# A minibinder interface on an AraC/XylS-type target

A tryptophan, set in a loop of alternating hydrophobic and acidic residues, was the most distinctive feature of the site. The target was an HTH AraC/XylS-type domain-containing protein from Gammaproteobacteria, and the binder was a helical miniprotein of 79 residues. All structures and binding outcomes described here were predicted by computer, not measured.

Target sequence: MNQYDTILALLGWIESNLTKRLTIERVSDKSGYTKFHLQRMFKSVTGRSICAYIRGRQLSMAAMELRMTKRPIIDIAAAWHFDSQQSFTRAFKKQFGYTPARYRKSDDWELEGMEIPLYLVSVDVAACISK

Starting binder: MTIKDFLKIHNELKNEKNPEIAASVLIDALMLLKHKKMSKKDKKKILKKFKKLLKKILKNNPKLKKAYEKAFKEIEKEI

This is the structural model for those sequences.
């Protein structure tokens, strides 16, 4: 299995496991590569840090929950494995430009900042972007 | 999330101008539906609306068709 096929399979697995606490150790174990080699391969193929990508995907799922439910923000943060509502708010604002509370209240659903699942896009295009 | 919440997602995505974002969020919503305790009747209703919307998005954006249709079919099998 070549480097691209390995990363494509891993991207699919990540999507199926987004609700779990996905540490670099857990992802490394799944891939069969060391943490160092995996991080290099992932960035080379996708142009993204693997941990930043996973967090971006989890925050995108949280954005959906904010817009579509009345679930308390602290519970959404806990469901996506943030240590506190404060850390969740900081990360969410960095990605979407709004606090979770403001994002929930907006009249229109602002989708700028949503992380697209990379297994649905061409990995070759992602590698070109990384340059 | 309830059937009402999933139908709200559908209605919000009808007006999204970026087809790659719209299709991706629709797939993410389908992943959430897969894990929900909900009647088969309600799941089928949501699936029908999601499939119709995805087909409309992909008809106008054929480069997205192969990957997104495959993803939809894979998730639908588990629902």
């Amino acid at each position: 299995m070549n480097q691209y096929d390995t990363i494509l399979a891993l991207l699919g697995w990540i999507e199926s496991n987004l609700t779990k606490r996905l540490t670099i150790e857990r992802v490394s174990d799944k891939s069969g590569y060391t943490k160092f080699h995996l991080q290099r391969m992932f960035k080379s193929v996708t142009g993204r840090s693997i941990c930043a990508y996973i967090r971006g995907r989890q925050l995108s799922m949280a954005a959906m929950e904010l817009r579509m439910t009345k679930r308390p923000i602290i519970d959404i943060a806990a469901a996506w494995h943030f240590d506190s509502q404060q850390s969740f708010t900081r990360a969410f604002k960095k990605q979407f430009g709004y606090t979770p509370a403001r994002y929930r209240k907006s009249d229109d659903w602002e989708l700028e900042g949503m992380e697209i699942p990379l297994y649905l896009v061409s990995v070759d295009v992602a590698a070109c972007i990384s340059k | 999330m309830t059937i009402k919440d999933f139908l709200k997602i559908h209605n919000e995505l009808k007006n999204e101008k970026n087809p790659e974002i719209a299709a991706s969020v629709l797939i993410d919503a389908l992943m959430l539906l897969k894990h929900k305790k909900m009647s088969k009747k309600d799941k089928k209703k949501i699936l029908k609306k999601f499939k119709k919307l995805l087909k409309k998005i992909l008809k106008n954006n054929p480069k997205l068709k192969k990957a997104y249709e495959k993803a939809f079919k894979e998730i639908e099998k588990e629902i």

The tryptophan, target W109, shared its loop with L111, M114, I116 and P117. Target helices supplied R57, the methionines M61, M64 and M68, and a patch around L120. Each trial made one or two replacements in the binder and was compared with the baseline, the best design up to that point.

## The faces of binder helices 1 and 2

In trial 1, I9→V left predicted binding essentially unchanged. The isoleucine, in helix 1, had rested against target M64 and M68. Valine, one carbon smaller, kept M68 and exchanged M64 for W109, while binder F6 also reached M68. One set of hydrophobic contacts apparently substituted for another, and the starting design remained the baseline.

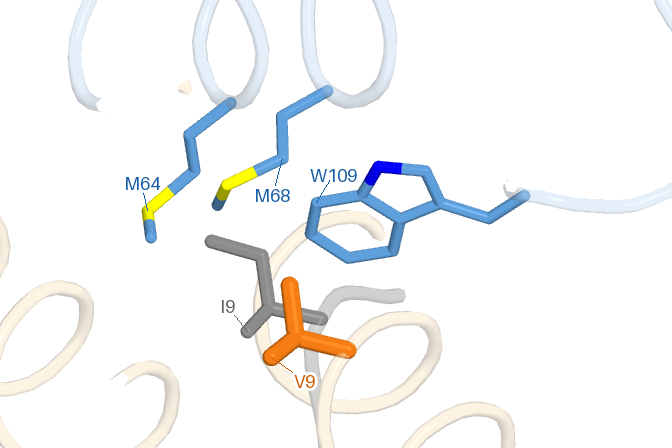
I9→V beside target M64, M68 and W109, with the old side chain in gray, the new one in orange and target residues in blue. Each close-up shows one of several predicted models, with close polar atoms joined by dashes; the text counts only contacts that most of the models share.

Trial 2, L13→D + S24→A, came out far behind in the prediction. L13 in helix 1 had only grazed target W109 and L111, and S24 in helix 2 had lain at the fringe of I116, P117 and L120. The variant could not be placed reliably on the target. A carboxylate near hydrophobic side chains may have been costly, but the loss of the serine hydroxyl was not tested separately.

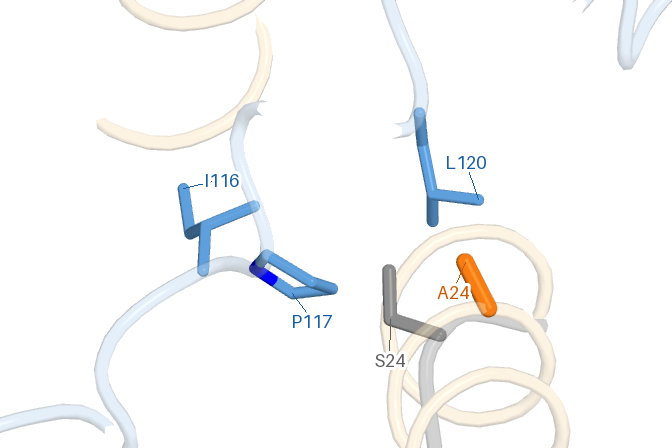
S24→A with target I116, P117 and L120.

With D5→L + V25→N in trial 3, predicted binding was much weaker. D5 in helix 1 had contacted target M68, and V25 in helix 2 had met W109. No dependable binding arrangement emerged afterwards. Asparagine seemed the likelier cause, since it brought a polar amide to a nonpolar surface, although the leucine could also have contributed.

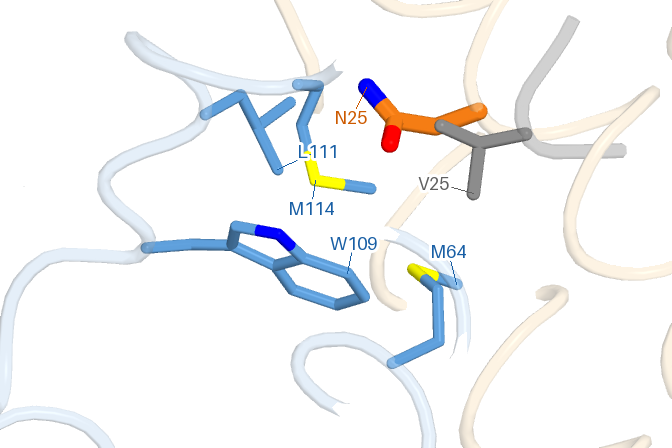
V25→N with target M64, W109, L111 and M114.

## The binder loop and target L111

E16→W, in trial 4, was predicted to be tolerated, with no clear gain. The glutamate, in the loop between helices 1 and 2, had touched target L111. Tryptophan found no consistent partner, while binder I21 picked up M114. This suggested that the contact at position 16 was dispensable, and the baseline was kept.

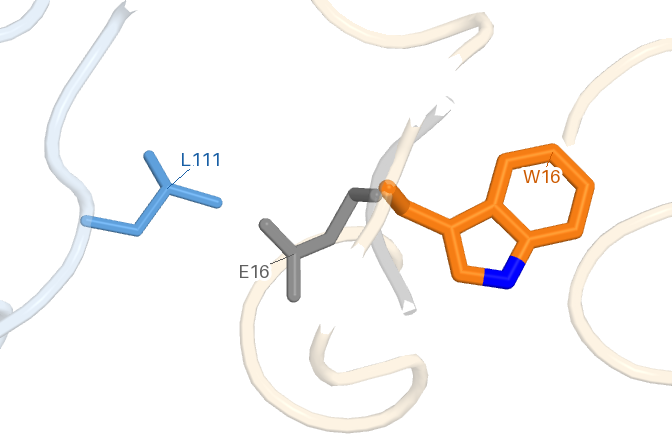
E16→W next to target L111.

Trial 5 combined E16→D + I21→P and underperformed badly in silico. Both original side chains had contacted target L111, and without them the position of the binder became uncertain. Because position 16 had already accepted a very different residue, proline was the more plausible culprit. It would have reduced the hydrophobic surface and constrained the backbone early in helix 2.

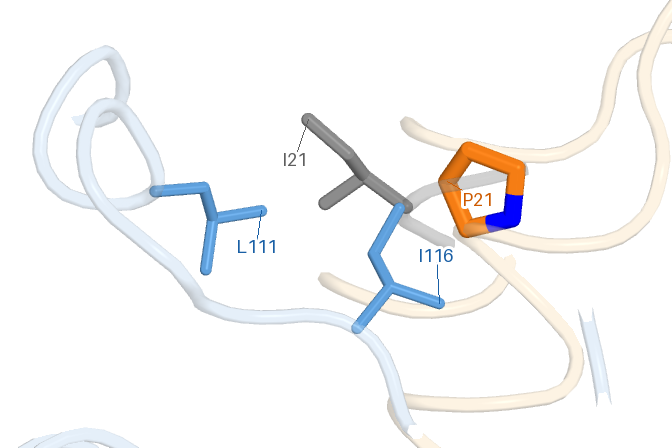
I21→P with target L111 and I116.

## Binder helix 4 and the region around target R57

A67→K + A71→F, in trial 6, was predicted to be severely damaging. In helix 4, A67 had sat against target L120, and A71 had just reached Y119 and L120. Lysine retained the L120 contact, and phenylalanine engaged both Y119 and L120 more fully. Binder K36, however, now lay near the like charge of target R71. That repulsion or crowding by the larger side chains may have outweighed the added contact, but the cause remained unclear.

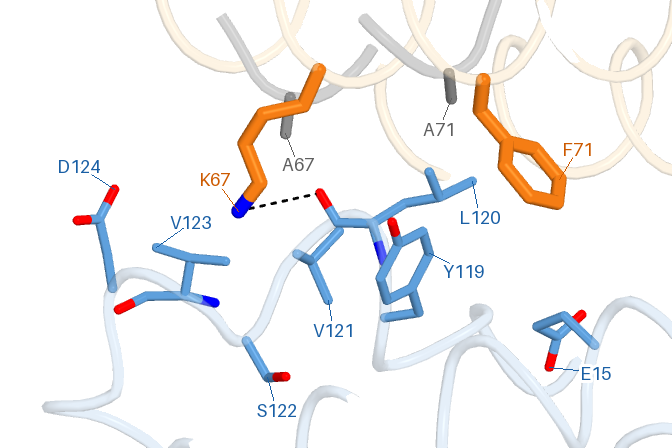
A67→K + A71→F with target E15 and the stretch from Y119 to D124.

In trial 7, D28→E made predicted binding far weaker. The aspartate in helix 2 had formed a salt bridge with target R57 and touched M61, despite the nearby negative charge of target E15. Glutamate kept the salt bridge but contacted M114 instead of M61, and the whole binder shifted. Binder E20, V25 and A67 lost their respective contacts with I116, W109 and L120. One extra methylene seemingly forced a choice between the ion pair and the surrounding fit.

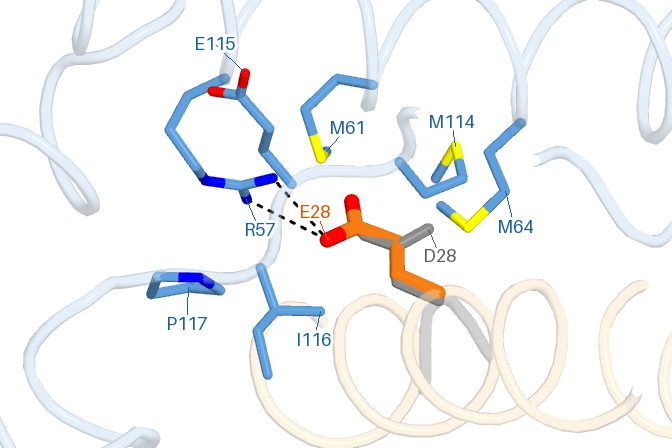
D28→E, with the old binder laid onto the new pose, among target R57, M61, M64 and M114 to P117.

The prediction put trial 8, E16→F + D28→H, far behind the baseline. The contacts of E16 with target L111 and of D28 with R57 and M61 gave way to a complex with no well-defined arrangement. Histidine is bulkier than aspartate and has no negative charge to offer an arginine. Given the earlier tolerance of an aromatic residue at position 16, it probably accounted for most of the loss.

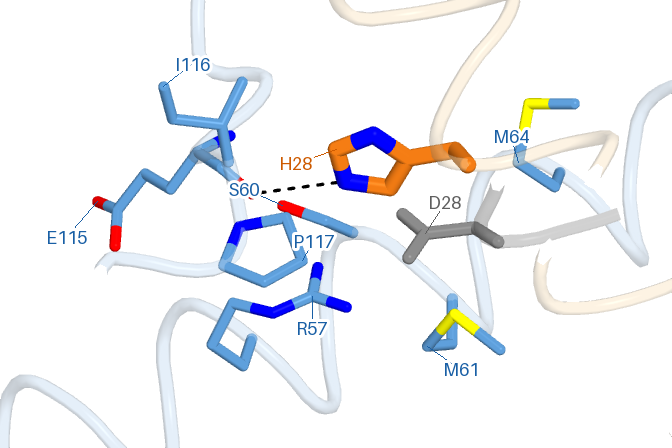
D28→H with target R57, S60, M61, M64 and E115 to P117.

## Contacts along the target loop

Trial 9, I9→V + E20→K, outperformed the starting design in silico and became the baseline. V9 again exchanged target M64 for W109 while keeping M68, and K20 in helix 2 touched I116 as the glutamate had. Binder F6 gained M68 and V25 gained M64, whereas A67 largely withdrew from L120.

Since I9→V alone had been neutral, the gain pointed to E20→K, either by itself or together with the valine. No new salt bridge appeared, but the charge reversal may have suited a target loop carrying E110, E112 and E115.

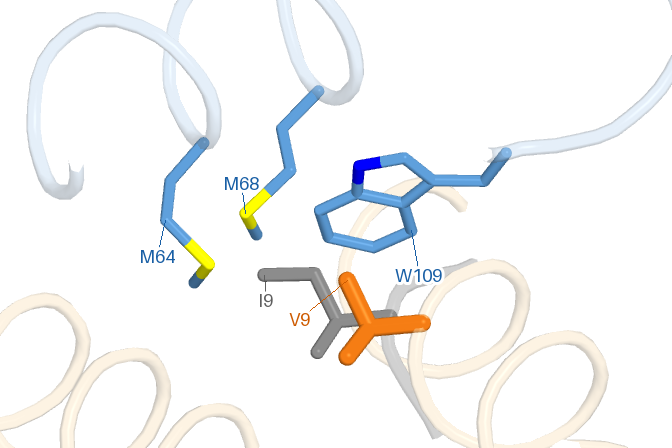
I9→V with target M64, M68 and W109.

V25→I, in trial 10, came out level with this baseline in the prediction and was not retained. Valine had contacted target M64, W109 and M114, and isoleucine exchanged M64 for L111. Binder K8 gained a hydrogen bond to the backbone of target R67, and E12 formed a salt bridge with that arginine. Meanwhile V9 lost W109, and S24 moved from P117 to I116. These changes appeared to cancel out.

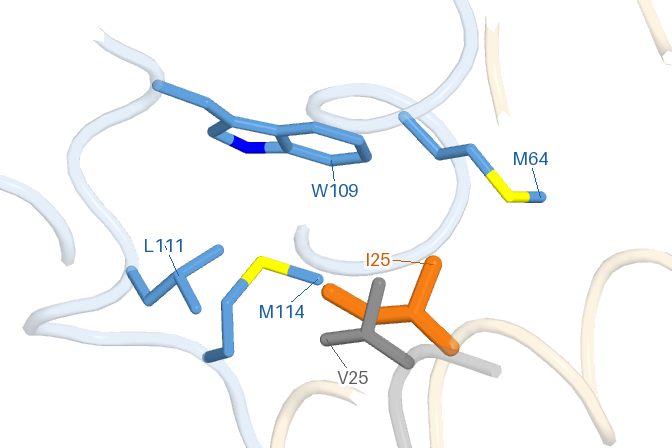
V25→I with target M64, W109, L111 and M114.

## Binder positions facing target R57 and L120

In trial 11, D28→T was predicted to be highly damaging. In this baseline, the aspartate paired with target R57 and lay against M61 and M64, whereas the threonine variant had no convincing placement. Threonine is similar in size but neutral and branched. Together with the glutamate result, this suggested that the position needed both a negative charge and a short reach.

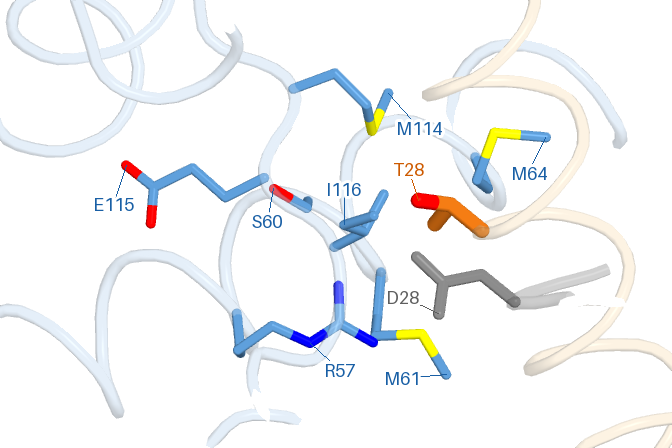
D28→T with target R57, S60, M61, M64 and M114 to I116.

Predicted binding was weaker with A67→M in trial 12. Alanine had made only marginal contact with target L120, and methionine extended to V123 instead. The new hydrophobic contact did not explain the decline. As with the earlier lysine, a long side chain may have fitted this part of helix 4 poorly.

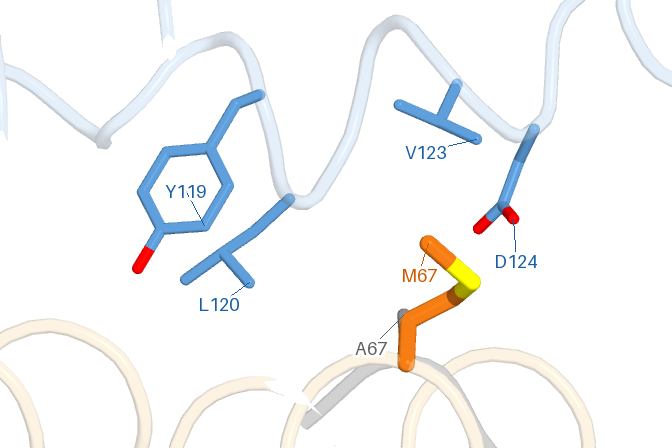
A67→M with target Y119, L120, V123 and D124.

## Around target W109 and L111

For I21→L, in trial 13, the prediction showed little difference. Leucine preserved the isoleucine's contact with target L111 and added M114, while binder S24 lost P117. Either branched hydrophobic side chain seemed adequate here, and the baseline stayed as it was.

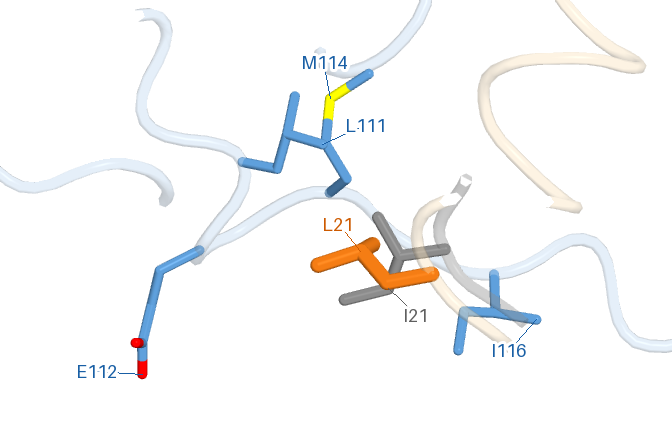
I21→L with target L111, E112, M114 and I116.

With E12→K in trial 14, predicted binding was much stronger. The glutamate in helix 1 had simply lain against target W109. Lysine kept that contact, added L111 and donated a hydrogen bond to the W109 backbone, although binder V25 lost its own contact with the tryptophan.

Lysine probably suited this spot because its methylene chain could cover nonpolar surface while its amino group reached a backbone carbonyl, which a carboxylate cannot bond to. Its positive charge may also have complemented the acidic loop. This variant became the baseline.

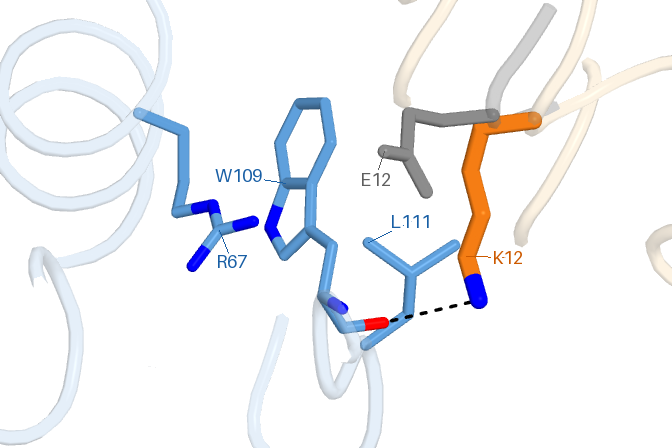
E12→K with target R67, W109 and L111.

## Hydrophobic contacts across the site

Trial 15, L32→A + K63→R, fell far behind in the prediction. L32 in helix 2 had spanned target M61, M64 and E65, and alanine held none of them. In helix 4, arginine formed a salt bridge with target D124, where lysine had had no regular partner. Binder V25 also lost M64 and L111, and binder L64 lost V121. The new ion pair probably could not offset the lost hydrophobic contact, though neither replacement was tested alone.

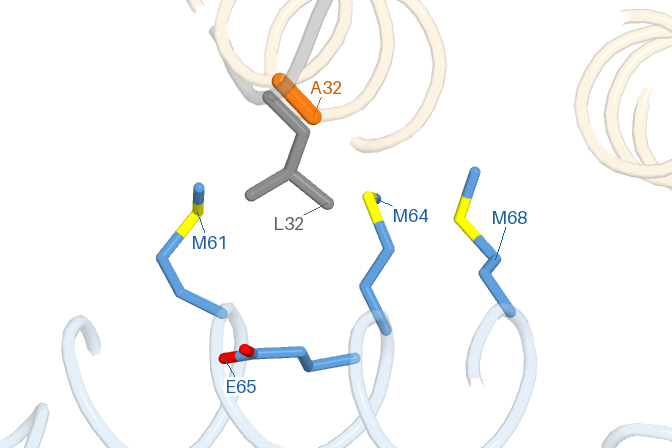
L32→A with target M61, M64, E65 and M68.

V9→Y + I21→A, in trial 16, underperformed by a wide margin in silico. Tyrosine added target M64 to the valine's contacts with M68 and W109, and alanine still touched L111. However, binder K12 lost both its hydrogen bond to W109 and its contact with L111, and Y68 lost V121. The bulky ring may have displaced the lysine, or the alanine may have given the target loop too little support.

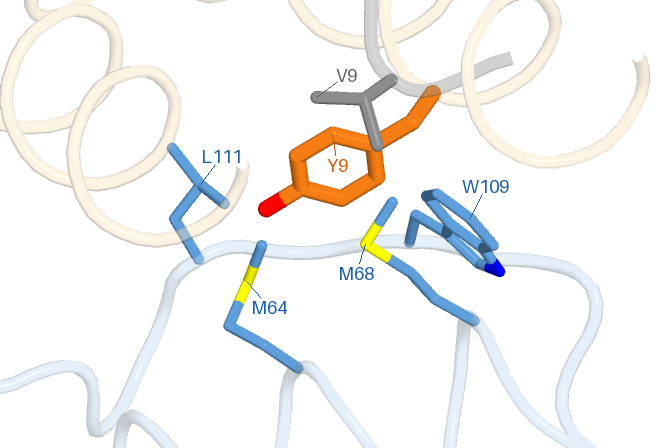
V9→Y with target M64, M68, W109 and L111.

In trial 17, Y68→V weakened predicted binding. The tyrosine in helix 4 had covered target L120 and V121, whereas valine scarcely reached L120. Binder L64 lost V121 and V25 lost L111, although I21 gained I116. Like charges also drew close, binder D28 to target E15 and binder K36 to target R71. Valine was probably too short to hold this edge of the interface.

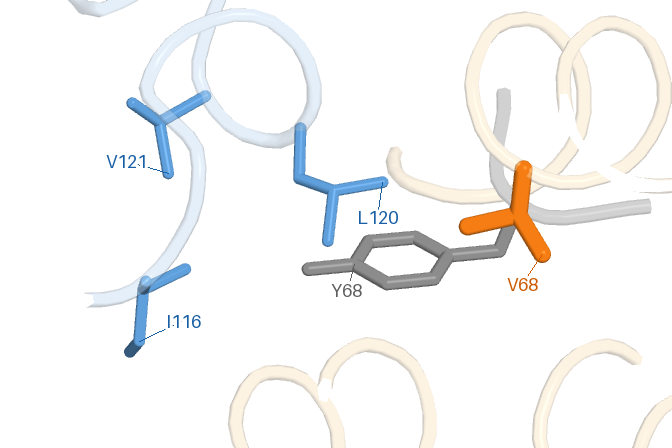
Y68→V with target I116, L120 and V121.

## The interface as a whole

The best design was that of trial 14, carrying I9→V + E12→K + E20→K. It came out far ahead of the starting design in the prediction, and its interface was modelled with confidence.

Final binder: MTIKDFLKVHNKLKNEKNPKIAASVLIDALMLLKHKKMSKKDKKKILKKFKKLLKKILKNNPKLKKAYEKAFKEIEKEI

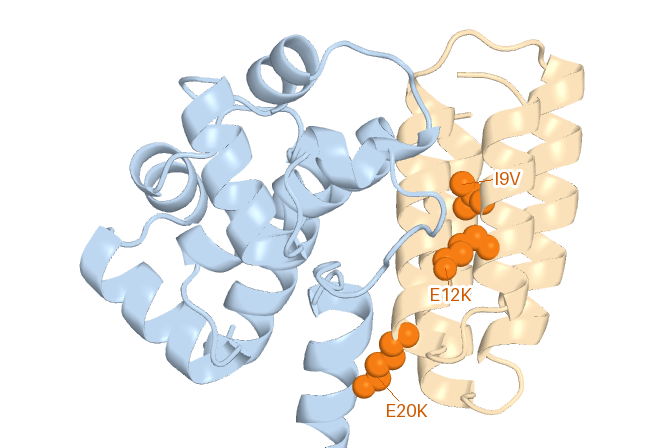
The whole final complex, with the target in pale blue, the binder in pale orange and side chains that differ from the start as orange spheres.

The predictions favored a short acidic residue at binder position 28, paired with target R57, and a lysine at position 12, lying along W109 and L111 and bonded to the loop backbone. Lysine also appeared preferable to glutamate at position 20. Medium-sized aliphatic residues suited positions 9, 21 and 25, and position 68 did better with a large aromatic ring over L120 and V121. Paired replacements suggested keeping leucine at position 32, against the target's methionines.

The predictions disfavored lengthening or neutralizing D28, enlarging A67 and shrinking Y68. Less certainly, because these came in pairs, they argued against polar residues at positions 13 and 25, proline or alanine at position 21, and a bulky ring at position 9. Added contacts did not help when the existing fit was disturbed.